The target is uridine kinase from Bacillota.

Target sequence: MLNEPQSVFTGDADREIAARVNALLQTQERAILAIDGNCCAGKTTMAARLGELLGANVFHMDDYFLQPQMRTPERLSQPGGNVDVERFLHEALLPASRGEAAKVRRYDCHEDRLLAPVSVSPRRVIIVEGAYSLHPLLAPLYDIKVFCRIDPALQDARILTRNGADALEVFQTRWIPLENKYIEALDVLSQCDIVIDAVL

Starting nanobody, numbered sequentially along the chain: EVQLVESGGGLVQAGGSLGLSCSASGLTVSRYFMGWYRQAPGKQREFVARIFDDGELNYADTVKGRFTISRDNAKNTVYLQMNSLKPEDTAVYYCSSVKGKSRSYWGQGTLVTVSS

This is the structural model for those sequences.
Amino acid sequence: MLNEPQSVFTGDADREIAARVNALLQTQERAILAIDGNCCAGKTTMAARLGELLGANVFHMDDYFLQPQMRTPERLSQPGGNVDVERFLHEALLPASRGEAAKVRRYDCHEDRLLAPVSVSPRRVIIVEGAYSLHPLLAPLYDIKVFCRIDPALQDARILTRNGADALEVFQTRWIPLENKYIEALDVLSQCDIVIDAVL
Amino acid sequence: EVQLVESGGGLVQAGGSLGLSCSASGLTVSRYFMGWYRQAPGKQREFVARIFDDGELNYADTVKGRFTISRDNAKNTVYLQMNSLKPEDTAVYYCSSVKGKSRSYWGQGTLVTVSS
């Protein structure tokens, strides 16, 4: 076990994260921040705040949901297998990490198709946010890894407010177990430099 | 337009069986999380059964071992086989569909009455 301590915050850690990113930029051209964590733990909101603060490109793992033809039982059984990490890596993360414009195609779950390519101009700071961000194909590229954590009771309450009572059953039986399988199998929490506990 | 139409409801004696159907249009049942909910008069709607896109099944504890959800992809139809019915199973049964993390689509419901 490494001797470098994991930092734990309550509520948010925007100033600390920004300080660490800015310190890296003193010695390297680009910094890549990953924000992983539990469903409804505040990842998307924090990514938006940090993206504005740092002038970052923000990529969302929810834009890379697995295409229908890839949804085999074998693939879906893998930790993090329900995300098209290969396409995200090649279309977005590798070009962004190299300071190149990325041509990204978001997956539209409603229409079950890839949307038209959009060009994303390079920036010095890159944020990857969403559950599954620390997938092994992606994790080696990150400079700073953040985990947004939430107590199950608060998580359920937020899902109820956001998605309704009937959707909560689907989250409890499908989406949260898949996320937990990923987090446990890949020891995602222990990989993170910063953990942020959600509050009411 | 997504449309879910339940059928097969009716009056049945306790201990009896009844099969419900949910015919879908505007969606493909194999690509959605299909399910059944029920609502007794004056009570909140409650979960009964779910069949996920990959075939995984989930049941409420109160119906496990008595109810079976299934689907026929060729007919674009979902079924609920209800055995060993009890008076407390009396409710309007609703077909439900979910895609991804979105809210459900609902049918109009079919009434099941279980007499003692």
């Amino acid at each position: 076990m490494l001797n470098e301590p994991q930092s734990v915050f309550t509520g948010d850690a925007d100033r600390e994260i920004a300080a660490r990113v800015n310190a890296l930029l003193q010695t390297q051209e680009r910094a890549i921040l990953a924000i992983d964590g539990n469903c409804c733990a505040g990842k998307t909101t924090m990514a938006a705040r940090l993206g504005e603060l740092l002038g970052a490109n923000v990529f969302h793992m929810d834009d890379y949901f697995l295409q229908p033809q890839m949804r085999t039982p074998e693939r879906l059984s893998q930790p993090g297998g329900n995300v098209d990490v290969e396409r995200f890596l090649h279309e977005a993360l590798l070009p962004a990490s190299r300071g190149e414009a990325a041509k990204v195609r978001r997956y539209d779950c409603h229409e079950d198709r890839l949307l038209a390519p959009v060009s994303v101009s390079p920036r010095r700071v890159i944020i990857v946010e969403g559950a599954y961000s620390l997938h092994p194909l992606l994790a080696p590229l990150y400079d700073i890894k953040v985990f947004c954590r939430i107590d199950p009771a608060l998580q359920d309450a937020r899902i109820l407010t956001r998605n309704g009572a009937d959707a909560l059953e689907v989250f409890q039986t499908r989406w949260i177990p898949l996320e937990n399988k990923y987090i446990e199998a890949l020891d995602v929490l222990s990989q993170c430099d910063i953990v942020i506990d959600a509050v009411l | 337009e997504v449309q879910l139409v339940e059928s097969g409801g009716g009056l049945v004696q306790a201990g009896g069986s009844l099969g419900l159907s949910c015919s879908a249009s505007g969606l493909t049942v194999s690509r959605y999380f299909m399910g059944w909910y029920r609502q007794a008069p004056g009570k909140q709607r409650e979960f009964v059964a779910r069949i996920f896109d990959d075939g995984e099944l989930n049941y409420a504890d109160t119906v496990k071992g008595r109810f079976t959800i299934s689907r026929d992809n060729a007919k674009n139809t979902v079924y609920l086989q209800m055995n060993s019915l009890k008076p407390e199973d009396t409710a309007v049964y609703y077909c439900s569909s979910v895609k991804g993390k979105s809210r459900s689509y609902w049918g109009q419901g079919t009434l099941v009455t279980v007499s003692s």

All structures and binding effects described here were inferred by computation, not observed in experiments.

## Trial 1: R31L/F33P/R50Y

The predicted effect of R31L/F33P/R50Y on affinity was strongly detrimental, and the starting nanobody remained the template. In the template, Arg31 (CDR1) and Arg50 (CDR2) formed salt bridges with target Asp112 and Glu169, respectively, while Phe33 (CDR1) rested against target Val170 and Trp175. The variant could not be placed reliably on the target. Removing two charge pairs and an aromatic contact offered a plausible explanation, though the individual costs could not be separated.

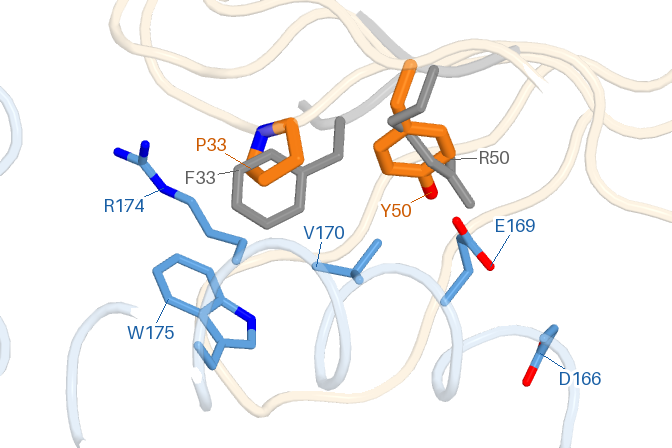
F33P and R50Y near target Glu169, Val170 and Trp175, with old side chains in gray, new ones in orange and target residues in blue. Each close-up shows one of several predicted models, with close polar atoms joined by dashes; a bond that most other predictions lack is treated as absent in the text.

## Trial 2: M34I

Predicted affinity following M34I decreased relative to the template, and the mutation was dropped. Binder Met34 (CDR1) had no consistent contact with the target, and the variant had no dependable binding mode, so contacts did not explain the result. This position usually points into a nanobody's core, where a branched isoleucine might have disturbed the loop's support.

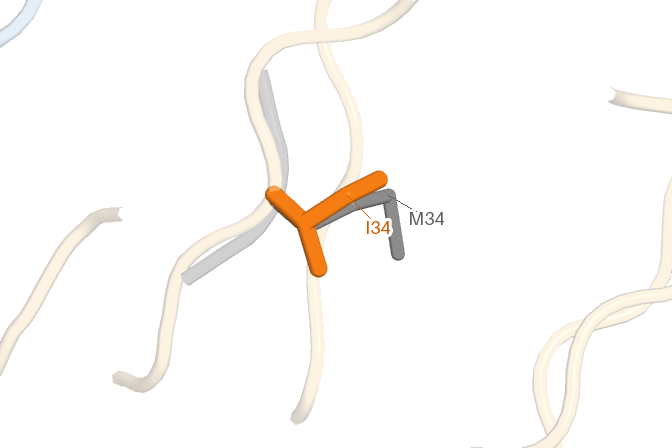
M34I, with no target residue close enough to be drawn.

## Trial 3: F52M

Against the template, the F52M variant lost heavily on predicted affinity and was discarded. Binder Phe52 (CDR2) lay against target Arg174, whereas the methionine variant found no well-defined position. A flat ring can stack against arginine, and a flexible methionine probably could not supply the same surface.

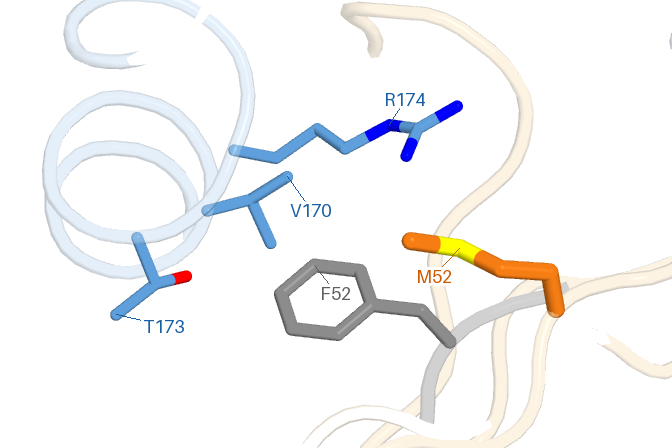
F52M beside target Val170, Thr173 and Arg174.

## Trial 4: G100W

Once G100W was introduced, the modelled interaction persisted at about the same strength, and the template was retained. Binder Gly100 (CDR3) had made a backbone hydrogen bond to target Trp175. Tryptophan lost that bond but packed against target Phe65, Cys109 and Trp175, while the neighboring binder Lys101 lost contact with target Phe171. The gains and losses may have cancelled.

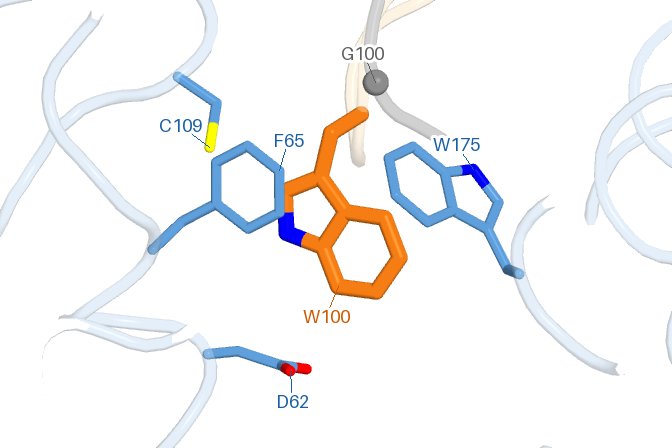
G100W among target Phe65, Cys109 and Trp175.

## Trial 5: G100F

Little effect on affinity was expected from G100F, and it was not adopted. Binder Phe100 reached the same three target residues as tryptophan and also preserved glycine's backbone hydrogen bond to Trp175. The site evidently had room for a ring, but the contacts did not explain why filling it brought no advantage.

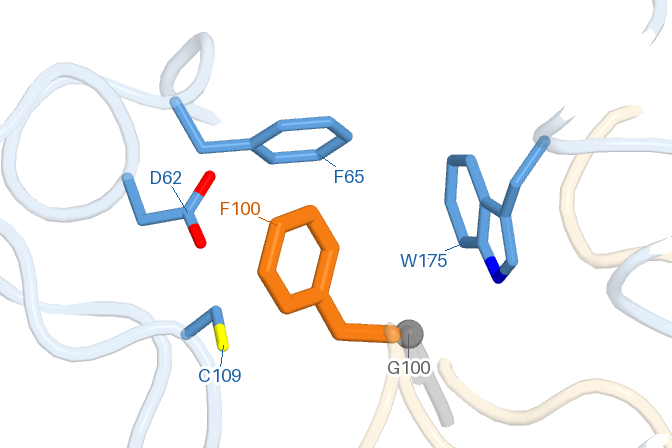
G100F among target Phe65, Cys109 and Trp175.

## Trial 6: F52W

Computed affinity following F52W fell sharply relative to the template, which stayed in place. The contact of binder Phe52 with target Arg174 gave way to an uncertain binding mode. Since tryptophan is also aromatic, this result and F52M together suggested a need for phenylalanine's particular size and shape.

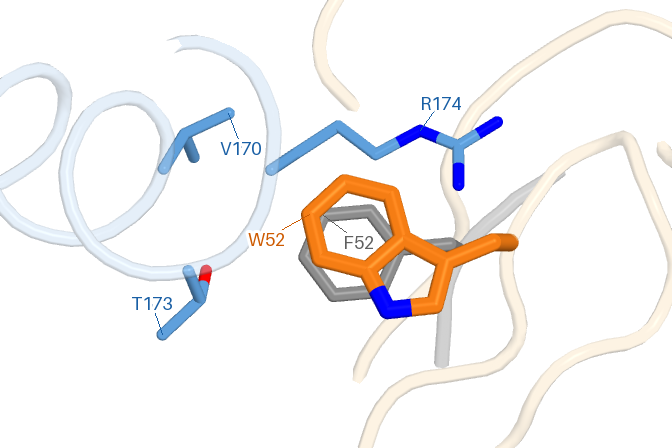
F52W beside target Val170, Thr173 and Arg174.

## Trial 7: N58Y

Against the template, the N58Y variant won by a wide margin on predicted affinity and became the new template. Binder Asn58 (CDR2) had simply touched target Thr173. Tyrosine kept that contact and added a hydrogen bond to the threonine's backbone. The gain probably came from a broader packing surface combined with a hydroxyl that could reach the main chain.

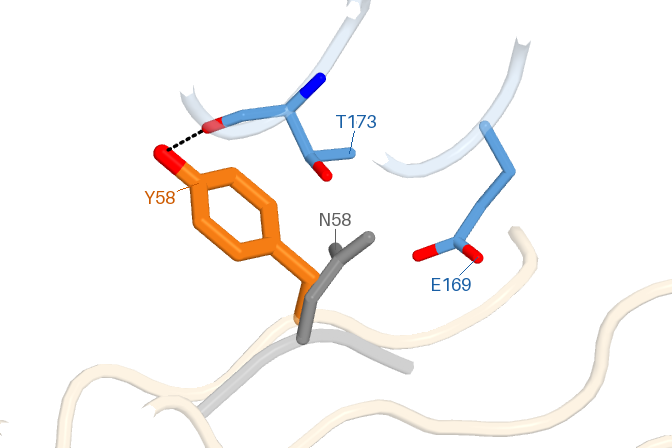
N58Y near target Glu169 and Thr173.

## Trial 8: D54I

Once D54I was introduced, the predicted interaction strengthened, and the mutation joined N58Y in the template. Binder Asp54 (CDR2) had formed a salt bridge with target Arg174, whereas isoleucine settled against target Leu76. Binder Asp53 and Glu56 already paired with that arginine, so a further acid may have been worth less than a new hydrophobic contact.

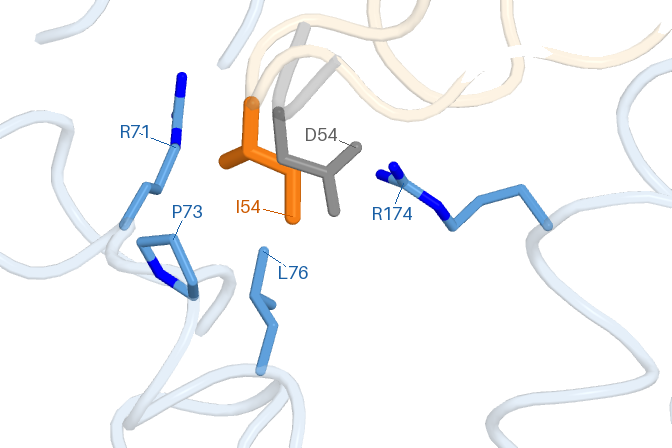
D54I near target Arg71, Pro73, Leu76 and Arg174.

## Trial 9: F52V/I54K/G100S

The computed effect of F52V/I54K/G100S on affinity was severely detrimental, and the template stood. In it, binder Phe52 contacted target Thr173 and Arg174, Ile54 contacted target Leu76, and Gly100 hydrogen-bonded to target Trp175. No reliable complex emerged for the variant. Valine removed a ring already known to be sensitive, and lysine put positive charge near target arginines, but neither effect was isolated.

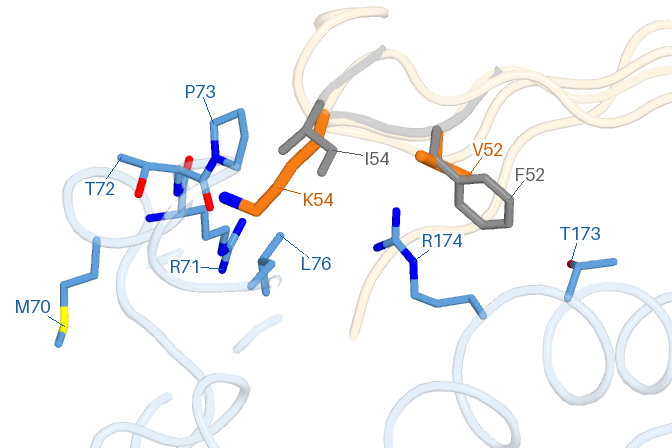
I54K and F52V near target Arg71, Leu76, Thr173 and Arg174, with the variant laid onto the earlier design's pose.

## Trial 10: R50L/Y58H/G100S

Predicted affinity following R50L/Y58H/G100S decreased greatly, so the template was kept. The variant's placement was unresolved. Leucine could not reproduce the salt bridge from binder Arg50 to target Glu169, and histidine may have been too short to match Tyr58's hydrogen bond to target Thr173. Serine could in principle have kept Gly100's backbone bond to target Trp175, but its contribution was unknown.

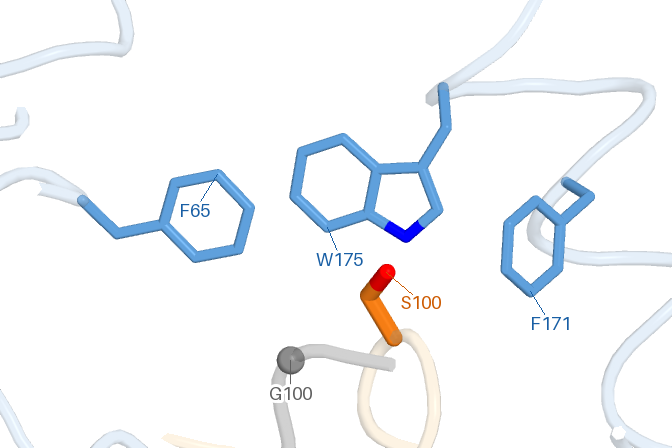
G100S near target Phe65, Phe171 and Trp175.

## Trial 11: F33L/F52M/K101S

Against the template, the F33L/F52M/K101S variant lost badly on expected affinity and was set aside. Its position on the target was indeterminate. By this stage binder Lys101 (CDR3) formed a salt bridge with target Asp62 and lay along Phe65, Phe171 and Trp175, a role for which serine lacked both length and charge. The binder rings facing target Val170/Trp175 and Thr173/Arg174 were also removed. F52M had been very damaging alone, so little could be concluded about the other mutations.

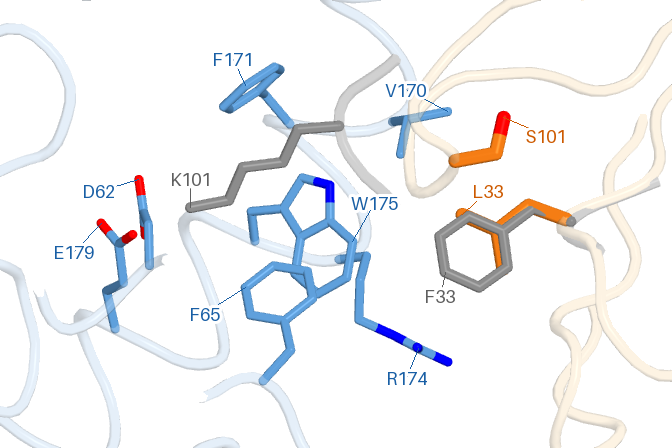
K101S and F33L near target Asp62, Val170, Phe171 and Trp175, with the variant laid onto the earlier design's pose.

## Trial 12: F33M/F52M/G100R

Once F33M/F52M/G100R was introduced, the modelled interaction weakened drastically, and the template was unchanged. Flexible methionines replaced the same two binder rings, and a long, charged arginine replaced the glycine bonded to target Trp175. No trustworthy complex was obtained. F52M again could have accounted for the loss by itself.

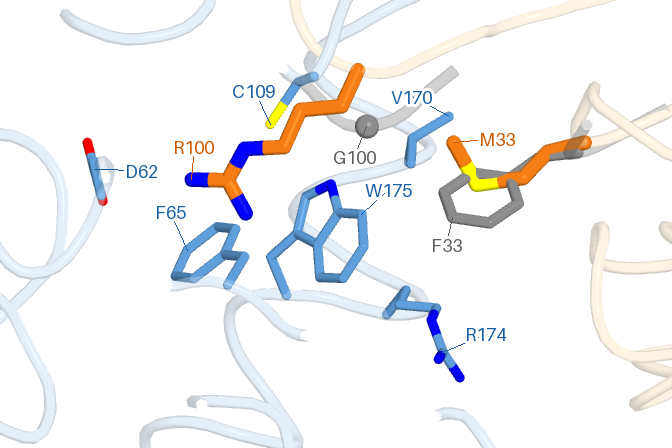
G100R and F33M near target Phe65, Cys109, Val170 and Trp175.

## Trial 13: D53Y

The predicted effect of D53Y on affinity was highly detrimental, and it was not carried forward. Binder Asp53 (CDR2) had a salt bridge to target Arg174, and the tyrosine variant had no settled orientation. Unlike position 54, this site seemed to need its small acid, although lost charge and added bulk could not be told apart.

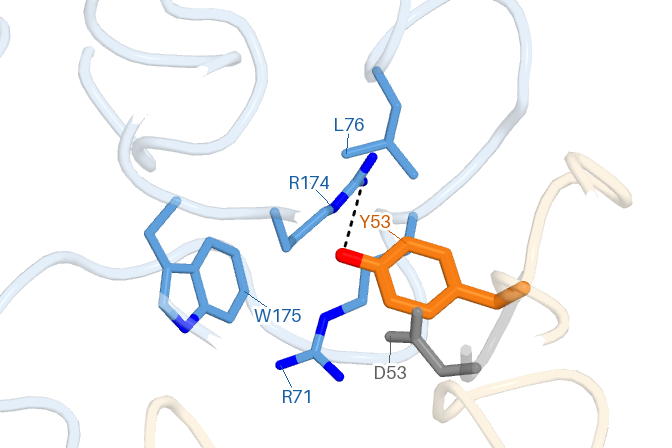
D53Y near target Arg71, Arg174 and Trp175.

## Trial 14: F33P/F52N/I54L

Computed affinity following F33P/F52N/I54L dropped far below that of the template, which was retained. The binder shifted on the target. Pro33 touched target Arg174 instead of Val170 and Trp175, Asn52 kept Arg174 but lost Thr173, and Leu54 still met Leu76.

Binder Arg31 traded its salt bridge with target Asp112 for packing and a backbone hydrogen bond with Arg71, and binder Tyr32 reached target Pro68. Hydrogen bonds from binder Gly100 to target Trp175 and from binder Ser104 to target Asp166 disappeared. The two phenylalanines may therefore have helped hold the whole binder in register.

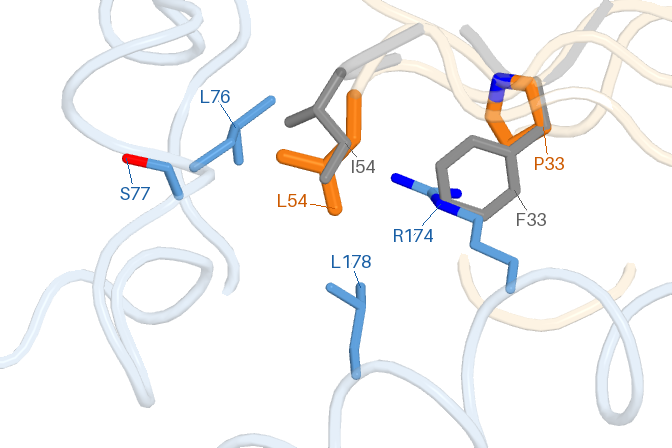
I54L and F33P near target Leu76, Arg174 and Leu178, with the old binder laid onto the new pose.

## Trial 15: I54D/K99Y/K101Y

Against the template, the I54D/K99Y/K101Y variant lost substantially on predicted affinity and was dropped. It could not be positioned with confidence. Binder Lys99 (CDR3) had paired with target Asp112 and hydrogen-bonded to the backbone of Cys109, while Lys101 had paired with target Asp62. Tyrosines could form neither salt bridge, and I54D reversed the earlier gain at target Leu76, so the losses may have compounded.

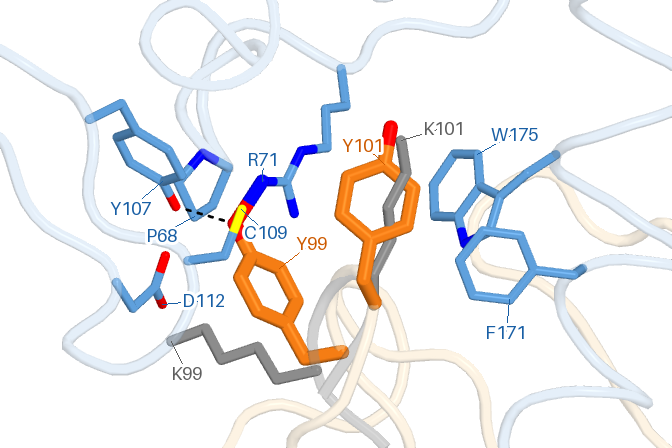
K101Y and K99Y near target Cys109, Asp112, Phe171 and Trp175.

## Trial 16: F52W/D53L/V98I

Once F52W/D53L/V98I was introduced, the predicted interaction weakened greatly, leaving the template in place. The variant's binding mode was unclear. It repeated the unfavorable F52W and removed binder Asp53's charge, altering both residues' fit to target Arg174. That probably obscured any effect of enlarging binder Val98 (CDR3), which had rested on target Val170.

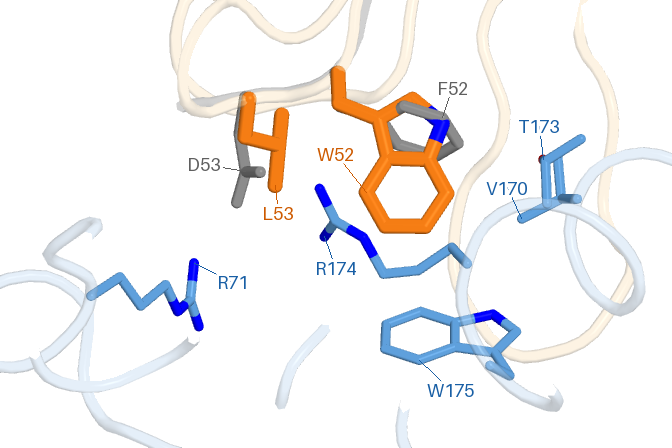
F52W and D53L near target Arg71, Thr173 and Arg174, with the variant laid onto the earlier design's pose.

## Trial 17: E56D/G100S/R103G

The predicted effect of E56D/G100S/R103G on affinity was beneficial, and all three mutations entered the template. Binder Asp56 (CDR2) maintained glutamate's salt bridge to target Arg174 with a shorter, less flexible side chain. Ser100 kept the backbone hydrogen bond to target Trp175 and added contact with Cys109. At binder position 103 (CDR3), neither arginine nor glycine engaged the target consistently. No mutation could be credited alone, but serine's tolerance here suggested that its companions had caused the losses in trials 9 and 10.

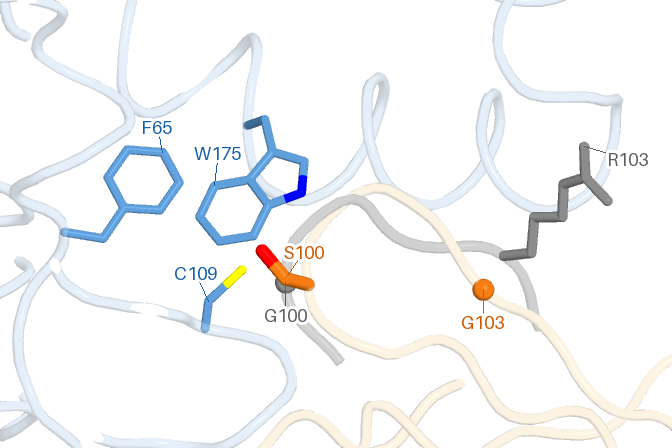
G100S and R103G with target Phe65, Cys109 and Trp175.

## Trial 18: S104R

Modelled affinity following S104R decreased steeply, and the template was kept. Binder Ser104 (CDR3) had hydrogen-bonded to target Asp166. Arginine packed against that residue, formed a salt bridge with it and hydrogen-bonded to its backbone. Elsewhere, binder Phe33 gained contact with target Arg174 and binder Arg50 bonded to Thr173, while binder Tyr37 stopped packing against Asp166 and Ser100 left Cys109. The contacts did not readily explain so large a loss, though the longer side chain may have disturbed the surrounding fit.

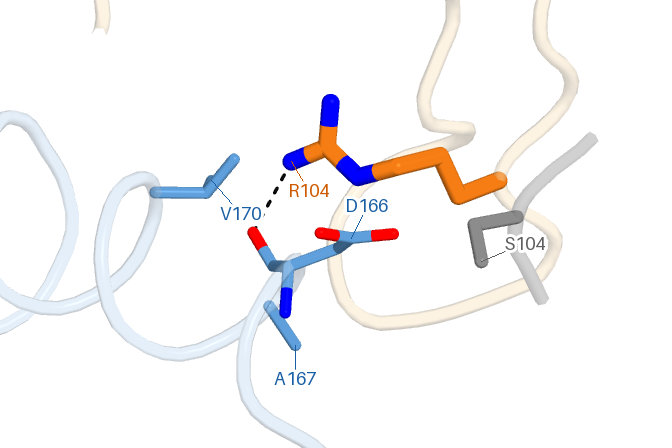
S104R near target Asp166, Ala167 and Val170.

## The best design and what the predictions favored

The best design carried D54I/E56D/N58Y/G100S/R103G. Its predicted binding was far better than that of the starting nanobody, and its interface was modelled with confidence.

Final sequence: EVQLVESGGGLVQAGGSLGLSCSASGLTVSRYFMGWYRQAPGKQREFVARIFDIGDLYYADTVKGRFTISRDNAKNTVYLQMNSLKPEDTAVYYCSSVKSKSGSYWGQGTLVTVSS

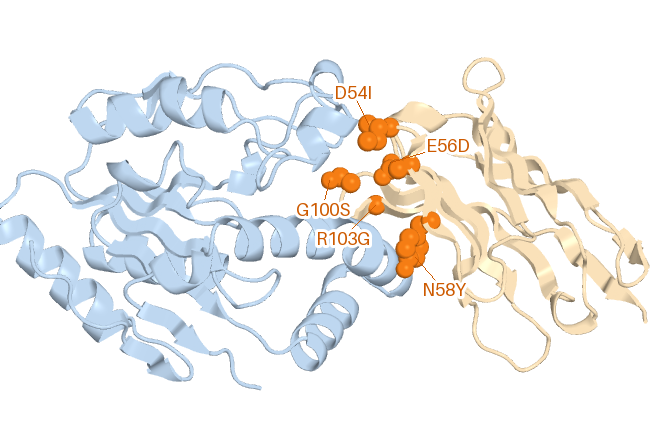
The final complex, with the target in pale blue, the binder in pale orange and side chains differing from the start as orange spheres.

The predictions favored a closely fitted CDR2 around target Thr173 and Arg174, with phenylalanine at binder position 52 and acids at 53 and 56. Tyrosine was preferred at 58, where it packed against Thr173, although its hydrogen bond was absent from the final model. Position 54 favored a hydrophobic side chain, with isoleucine finally touching target Arg71, Pro73 and Leu76.

The target's acids were met by binder Arg31 and Lys99 at Asp112, Arg50 at Glu169, and Lys101 at Asp62, while binder Phe33 covered target Val170 and Trp175. These residues were changed only in combinations, so the case for keeping each was less direct. Framework Tyr37, Phe47 and Trp106 also contacted target Asp166 or Glu169 but were never varied. Binder position 100 accepted small or aromatic residues, and 104 favored a small hydrogen-bonding serine over arginine.

The predictions argued against replacing binder Phe52, putting bulky neutral residues at 53, substituting isoleucine for Met34, or stripping several salt bridges at once. Extra contacts were not enough to improve predicted affinity, as the rings at 100 and the arginine at 104 showed.